User: How does a small helical protein grip a β-sheet whose face mixes greasy side chains with polar and charged ones? The target here is a bacterial ester cyclase, and the binder is a 67-residue minibinder.

Target sequence: MATMTDTAARTAHLLALMRKGDDAFNVRDFAAVDTVHHPQMVAHITGNAQPIYGSVKHGEAMQQMLRIFPDMHVQTPYPVQLGSGDWITVVSRATGTFTGEMVLPNGKVIAPTGKKFDVDLGQTTKWDGDRLIIISAFWDAALQAKQLGLG

Starting binder: SKVDELMERLAALMKKKGMESRFPMVLQVTLSMAEAMAGDGSDDDLEEAKEAVLELFIDYFEDDDDD

Folding the sequences together gives this model.
């Protein structure tokens, strides 16, 4: 009889922490977001050629996204959610309205179109204790661009 | 292969649940999770990880039937 090694209990706990982080992001409570992030976390984000290293740089990327899409929202509770050991994977929705200027890596500035995106968001996360240490985020960037009037 | 069989089973289950449009994303997160779990392991380790994650998704959607 193993209550402290119950993987279902671990999964439920981590899902609650992950949801806490996304709920905090949705209300822009970045101090609360930081409570579930590991300082040395690595983020693999759709469209980025290189990972984002560290919670500080990840926070800066979140701020940059919110300047472009001030109303960005990540759907919680997650319609699809599961876990195994220290790993969680979820599929939900991400939405936002293109109302801020988008600055591309080459310095080109794209004026906002006022259009909305609404796409499936896939996330896989690894946890070190109660802190997220690896995240990979996925969405259909081509569909998003089309929705925003860019494709 | 067993992965192909599990994928077909999951696709049919998700279609039955009205979630067919999410299947491509579920496959993408399955591969991502399997690769992370297998690490530097062999091709066999990666295949085992894929099977494990697909079985977790199948169980998840089958349990959702009971809600």
């Amino acid at each position: 009889m193993a209550t402290m090694t119950d993987t279902a209990a671990r999964t439920a706990h981590l899902l609650a922490l992950m949801r806490k982080g996304d709920d905090a992001f949705n209300v822009r409570d970045f101090a609360a977001v930081d409570t579930v992030h590991h300082p040395q976390m690595v983020a693999h984000i759709t469209g980025n050629a290189q990972p984002i290293y560290g919670s500080v740089k990840h926070g800066e990327a979140m701020q940059q996204m919110l300047r472009i899409f001030p109303d960005m929202h990540v759907q919680t509770p997650y319609p699809v959610q599961l876990g195994s050991g220290d790993w969680i994977t979820v599929v939900s929705r991400a939405t936002g309205t293109f109302t801020g200027e988008m600055v591309l890596p080459n310095g080109k500035v794209i004026a906002p179109t006022g259009k909305k995106f609404d796409v499936d968001l896939g996330q896989t996360t690894k946890w070190d204790g109660d802190r997220l240490i690896i995240i990979s985020a996925f969405w259909d960037a081509a569909l998003q661009a089309k929705q925003l009037g860019l494709g | 292969s067993k992965v192909d069989e599990l994928m077909e089973r999951l696709a049919a289950l998700m279609k039955k649940k009205g979630m067919e449009s999410r299947f491509p994303m579920v496959l993408q997160v399955t591969l991502s999770m399997a690769e992370a779990m297998a690490g530097d392991g062999s091709d066999d380790d990666l295949e085992e990880a894929k099977e494990a994650v697909l079985e977790l998704f199948i169980d998840y959607f089958e349990d959702d039937d009971d809600d």

Advisor: It has to cover the nonpolar patches without leaving polar groups cut off from both water and a partner. Binder helix 2 lies across the target's Trp87, Val91, Gly122 and Phe138, while helix 3 meets Val80 and Leu82. All structures and effects here come from comparing computed predictions, not from measurement. Each mutant is judged against the parent sequence, the best design up to that point.

User: What does V26W do to the binder?

Advisor: Val26 only grazes the target's Val91. The mutation is predicted to weaken binding. Trp26 reaches target Val80 and Val91 and hydrogen-bonds to Asp120, but binder Arg22 and Met25 lose contacts, suggesting that the large ring displaces its neighbours.

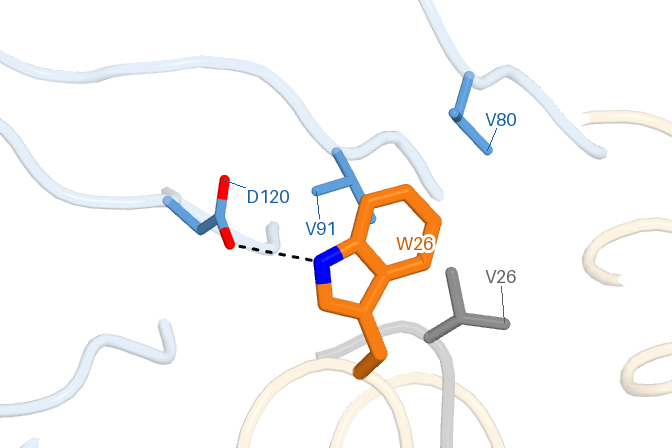
V26W, with the old side chain in gray, the new one in orange, and target Val80, Val91 and Asp120 in blue. Only one of the repeated predictions is pictured each time, with dashes for its possible hydrogen bonds; the discussion ignores those that don't recur across predictions.

User: What about L56F with F61Y?

Advisor: Leu56 lightly brushes target Leu82, Gly83 and Ser84, and Phe61 rests on Val80. This mutant scores far below the parent sequence. It cannot be placed reliably on the target, so contacts offer no explanation.

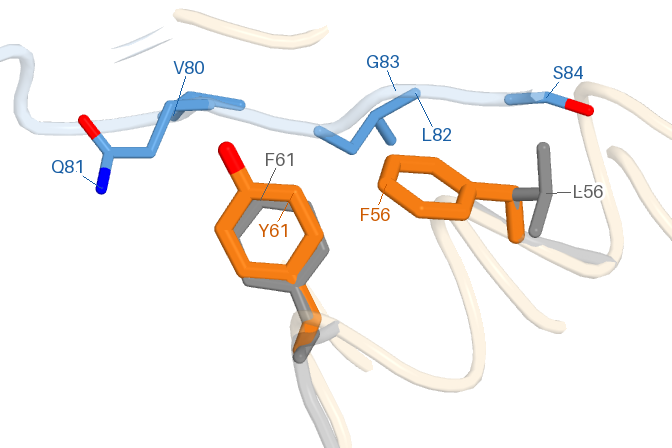
L56F and F61Y, overlaid on the parent's pose beside target Val80, Leu82 and Ser84.

User: And V26E, V29I, L56A and Y60E together?

Advisor: Val26 and Leu56 make marginal contacts. Val29 sits against target Gly122, Thr124 and Phe138, while Tyr60 covers Val80 and Gln81 and hydrogen-bonds to the Pro79 backbone. Predicted binding is greatly reduced, with no dependable bound arrangement. Putting two carboxylates near nonpolar surface may be costly, but the four effects cannot be separated.

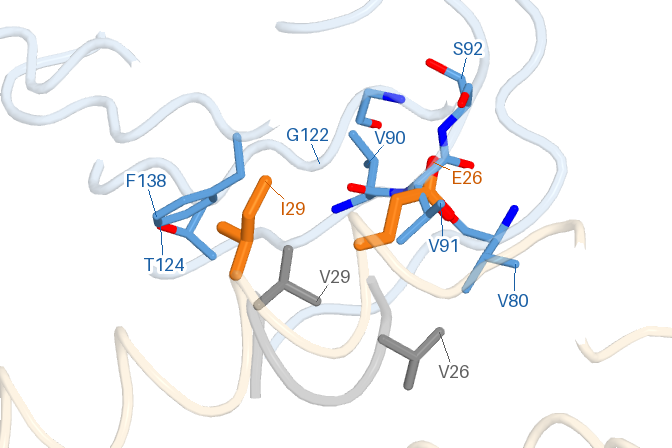
V29I and V26E, overlaid on the parent's pose near target Val91, Gly122 and Phe138.

User: How do M25P, V29L, S32Q and L46E fare?

Advisor: Met25 lies on target Val91, Asp120, Gly122 and Phe138, next to the patch under binder Val29. Ser32 hydrogen-bonds to target Thr124 and touches Phe138, while Leu46 has no lasting contact. The predicted effect is strongly negative, and the binder's position becomes uncertain. Proline could disrupt helix 2, though it is only one suspect.

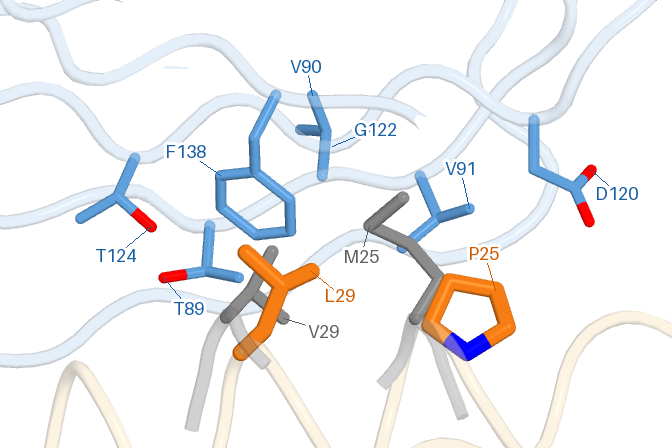
V29L and M25P with target Val91, Asp120, Gly122 and Phe138.

User: What happens with M19T, S32Q, L56Y and F57S?

Advisor: Met19 touches target Val80, Ser32 bonds to Thr124, Leu56 skims Leu82, and Phe57 spans Val80, Leu82 and Thr89. The mutant is predicted to bind far worse, and no trustworthy complex emerges. Losing the Phe57 ring is a plausible cause, but it is never tested alone.

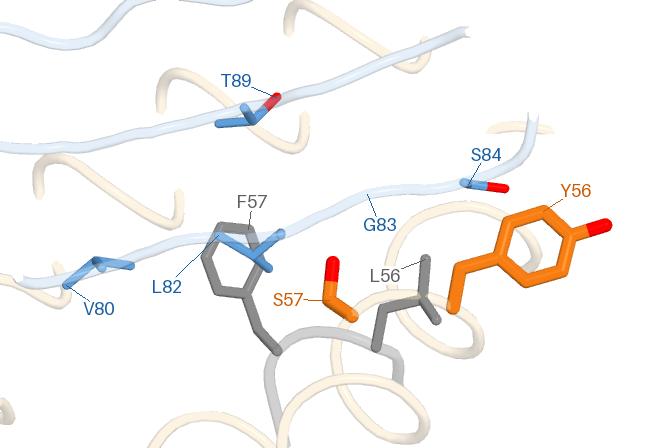
L56Y and F57S with target Val80, Leu82 and Thr89.

User: What does V26Y give?

Advisor: It again replaces the valine at the edge of target Val91, and it scores below the parent sequence. Tyr26 packs against Val91, but binder Phe57 loses target Thr89 and binder Tyr60 loses Gln81. As with tryptophan, a ring here seems to gain local contact at the expense of the fit elsewhere.

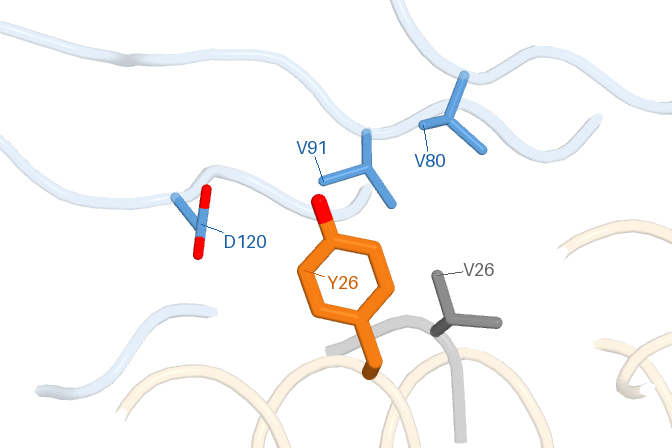
V26Y with target Val80, Val91 and Asp120.

User: And Y60F?

Advisor: Tyr60 lies on target Val80 and Gln81 and hydrogen-bonds to the Pro79 backbone. Removing its hydroxyl is predicted to strengthen binding, so Y60F joins the parent sequence. Phe60 keeps the packing without the hydrogen bond. Perhaps that bond does not repay the cost of taking a hydroxyl out of water.

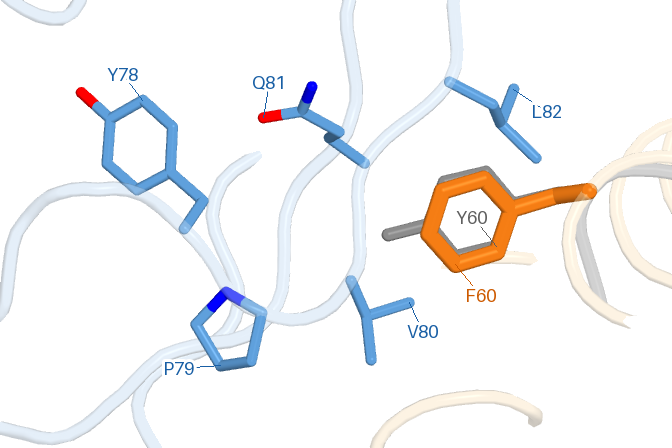
Y60F with target Pro79, Val80 and Gln81.

User: How about R22Y with M25A?

Advisor: In the current parent, Arg22 touches target Pro79 and Arg93, and Met25 reaches Val91, Asp120, Gly122, Phe138 and Trp139. Predicted binding is sharply reduced. Tyr22 meets Pro79, Val80, Val91 and Asp120, but Ala25 retains only Val91 and Asp120. The shorter reach at position 25 may matter, as may the lost charge at 22.

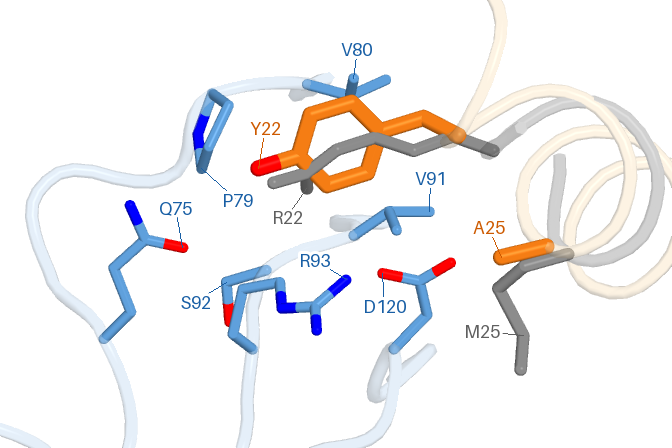
R22Y and M25A with target Pro79, Val91, Arg93 and Asp120.

User: What comes of A36M with D64Y?

Advisor: Ala36 touches target Trp87, and Asp64, in a loop, has no stable partner. The predicted effect is positive, and both mutations are carried forward. Met36 extends across Trp87, Thr124 and Ile134, whereas Tyr64 only brushes Pro79. Methionine filling spare room is the likelier explanation, although neither change is isolated.

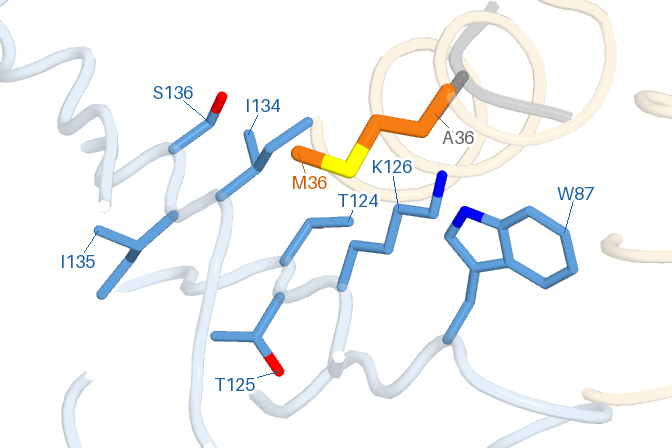
A36M with target Trp87, Thr124 and Ile134.

User: What about M25L with F60Y?

Advisor: Met25 contacts target Val91, Asp120, Leu121, Gly122 and Phe138, and Phe60 covers Val80 and Gln81. The pair is predicted to bind worse. Leu25 keeps the same partners, and Tyr60 adds hydrogen bonds to the Pro79 and Gln81 backbone, while binder Met33 loses target Leu82. This fits the earlier preference for phenylalanine at 60, though leucine may contribute.

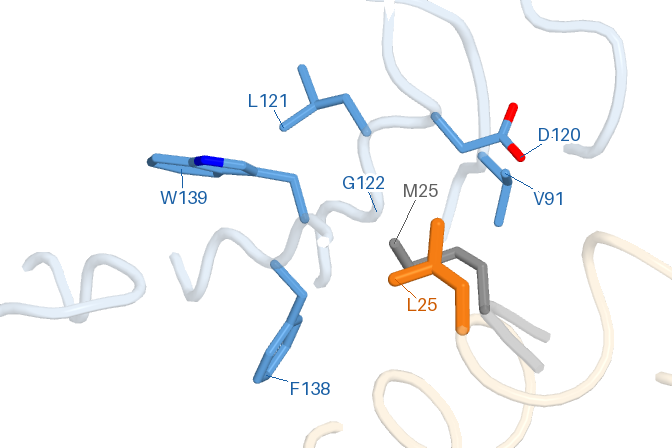
M25L with target Val91, Asp120, Gly122 and Phe138.

User: What is the effect of E35K?

Advisor: Glu35 makes no persistent contact with the target. Predicted binding is essentially unchanged, and the parent sequence stays. Lys35 finds no partner either, which probably explains why reversing the charge matters so little.

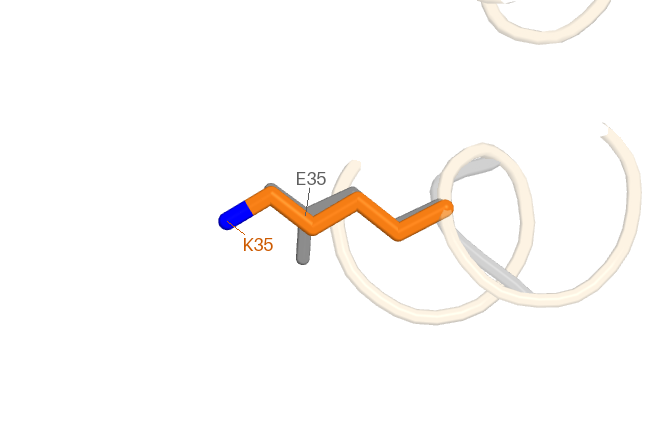
E35K, with no target residue near enough to draw.

User: And R22E with M36Y?

Advisor: Arg22 touches target Pro79 and forms a salt bridge with Asp120, close to the like-charged Arg93. Met36 covers Trp87, Thr124 and Ile134. The mutant scores far below the parent sequence. Glu22 now sets a negative charge beside Asp120, and Tyr36 misses Thr124, so repulsion and a poorer fit could both be involved.

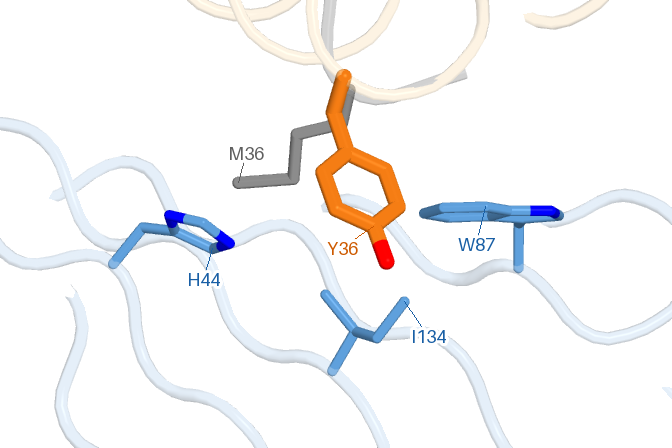
M36Y, with the parent binder overlaid on the new pose, near target His44, Trp87 and Ile134.

User: How does V26N with Q28F turn out?

Advisor: Val26 skims target Val91, and Gln28 leans on Phe138. These mutations are predicted to weaken binding greatly. Asn26 hardly reaches Val80 and Val91, and Phe28 makes no consistent contact. A polar amide beside valines, or the lost Phe138 contact, might be responsible.

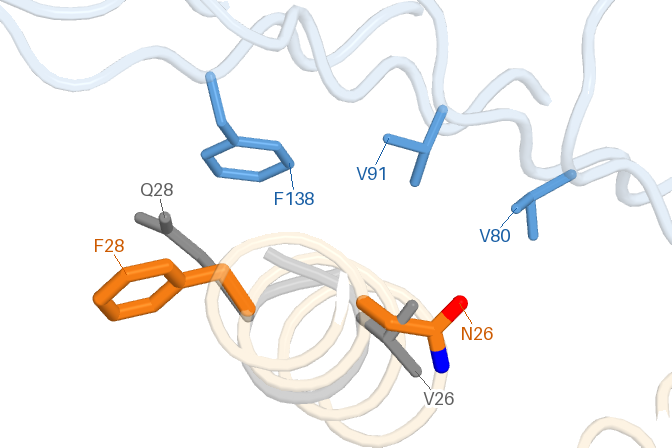
V26N and Q28F with target Val80, Val91 and Phe138.

User: What does M7K do?

Advisor: Met7, in helix 1, does not engage the target. The mutant scores about level with the parent sequence and is not kept. Binder Ser32 gains packing against target Thr124, but Lys7 itself stays off the interface, the likely reason for so little change.

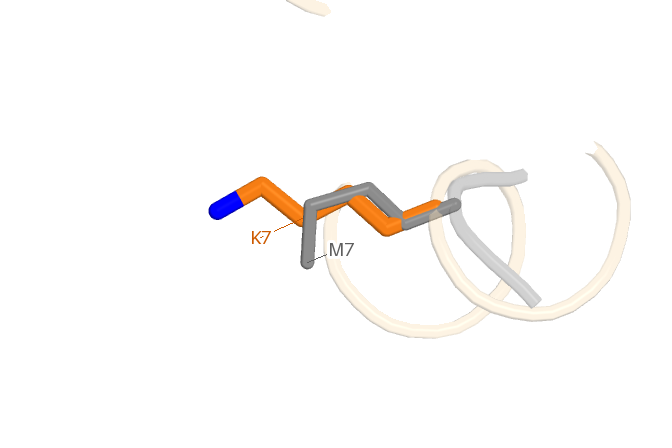
M7K, with no target residue within drawing range.

User: What about M33N with M37I?

Advisor: Met33 spreads over target Leu82, Gly83, Trp87, Thr89 and Thr124, and Met37 touches Trp87. The predicted effect is negative. Asn33 makes only a hydrogen bond to Thr89, and Ile37 loses touch with the target. The new bond apparently cannot replace the broad packing of the two methionines.

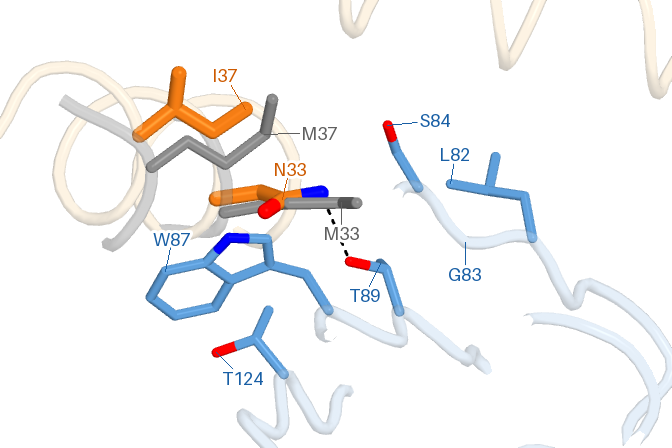
M33N and M37I with target Leu82, Trp87 and Thr89.

User: And E8A?

Advisor: Glu8, in helix 1, has no regular target partner. Predicted binding is about the same, so the parent sequence stands. Ala8 also lacks a partner, consistent with a position outside the interface.

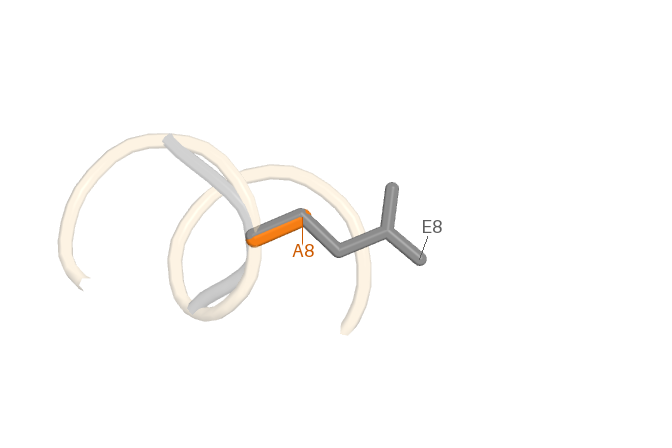
E8A, with no target residue close enough to show.

User: How do M7K, M19Q, L56M and D63K fare?

Advisor: Met7 and Asp63 have no lasting target contacts, Met19 now only grazes target Val80, and Leu56 rests on Leu82. This mutant is predicted to bind better, and all four mutations enter the parent sequence. Met56 reaches both Leu82 and Ser84, while the other new residues stay clear of the target. Elsewhere, binder Val29 regains target Val91 and binder Ser32 hydrogen-bonds to Thr124. Binder Arg22 loses its salt bridge to Asp120 but also its proximity to Arg93. The reach of Met56 may help, but no single mutation can take the credit.

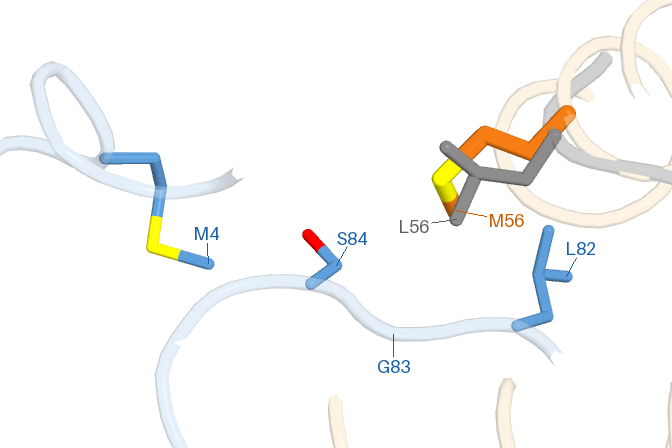
L56M with target Leu82, Gly83 and Ser84.

User: What does E8A do in this background?

Advisor: Glu8 still has no hold on the target. The predicted effect is again neutral, and the mutation is not adopted. Ala8 makes no contact, so the interface presumably feels little difference.

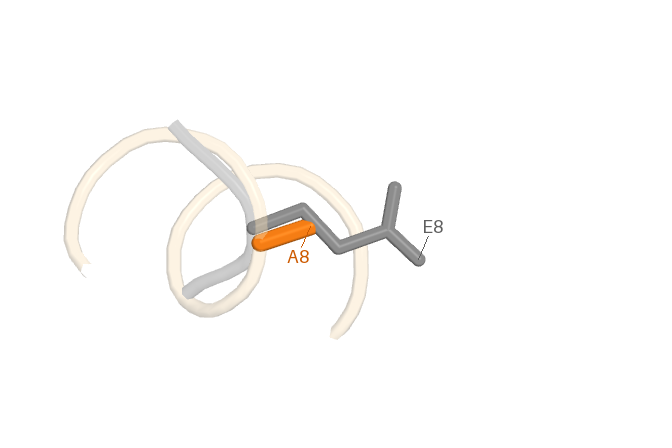
E8A, with no target residue near enough to appear.

User: And Y64K?

Advisor: Tyr64 just brushes target Pro79. Predicted binding is practically unchanged, so tyrosine stays. Lys64 hydrogen-bonds to the Pro79 backbone, but such a bond from a loop may be worth little in competition with water.

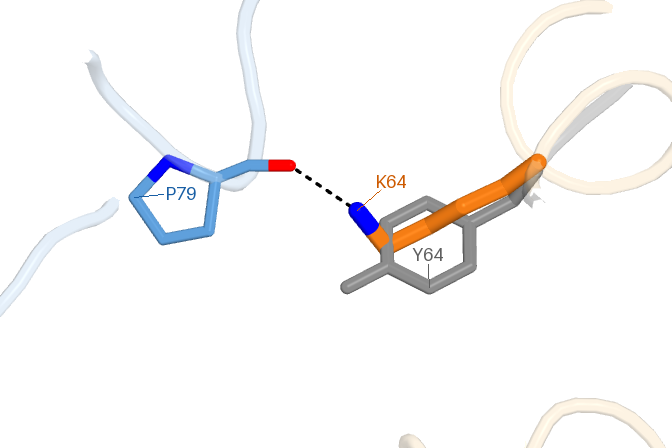
Y64K with target Pro79.

User: Which design comes out best overall?

Advisor: The one carrying M7K, M19Q, A36M, L56M, Y60F, D63K and D64Y. It is predicted to bind far better than the starting binder, and its interface is modelled with confidence.

Final binder: SKVDELKERLAALMKKKGQESRFPMVLQVTLSMAEMMAGDGSDDDLEEAKEAVLEMFIDFFEKYDDD

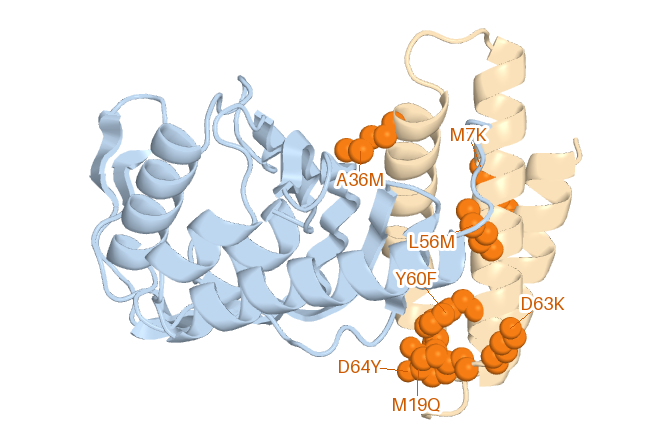
The final complex, with the target in pale blue, the binder in pale orange, and side chains that differ from the start as orange spheres.

User: So what does this target want from a binder?

Advisor: The predictions favor broad, mostly nonpolar coverage by two helices. On binder helix 2, Met25 and Val29 cover target Val91 and Gly122, while flexible methionines at 33, 36 and 37 gather around target Trp87. The binder's polar Gln28 and Ser32 both meet target Phe138, with the serine hydrogen-bonding to Thr124. On helix 3, phenylalanines at 57, 60 and 61 surround target Val80, and Met56 reaches Leu82 and Ser84. The preference for phenylalanine over tyrosine at 60 is isolated directly, whereas most of the others rest on contacts and combined mutations.

The predictions disfavor large rings at binder position 26. More tentatively, they argue against an acid at 22, alanine or proline at 25, and small polar residues at 33 or 57. Positions 7, 8, 35 and 64 tolerate the changes tried. Above all, avoid giving up well-fitted packing for an extra hydrogen bond, since added bonds do not reliably improve predicted binding on this surface.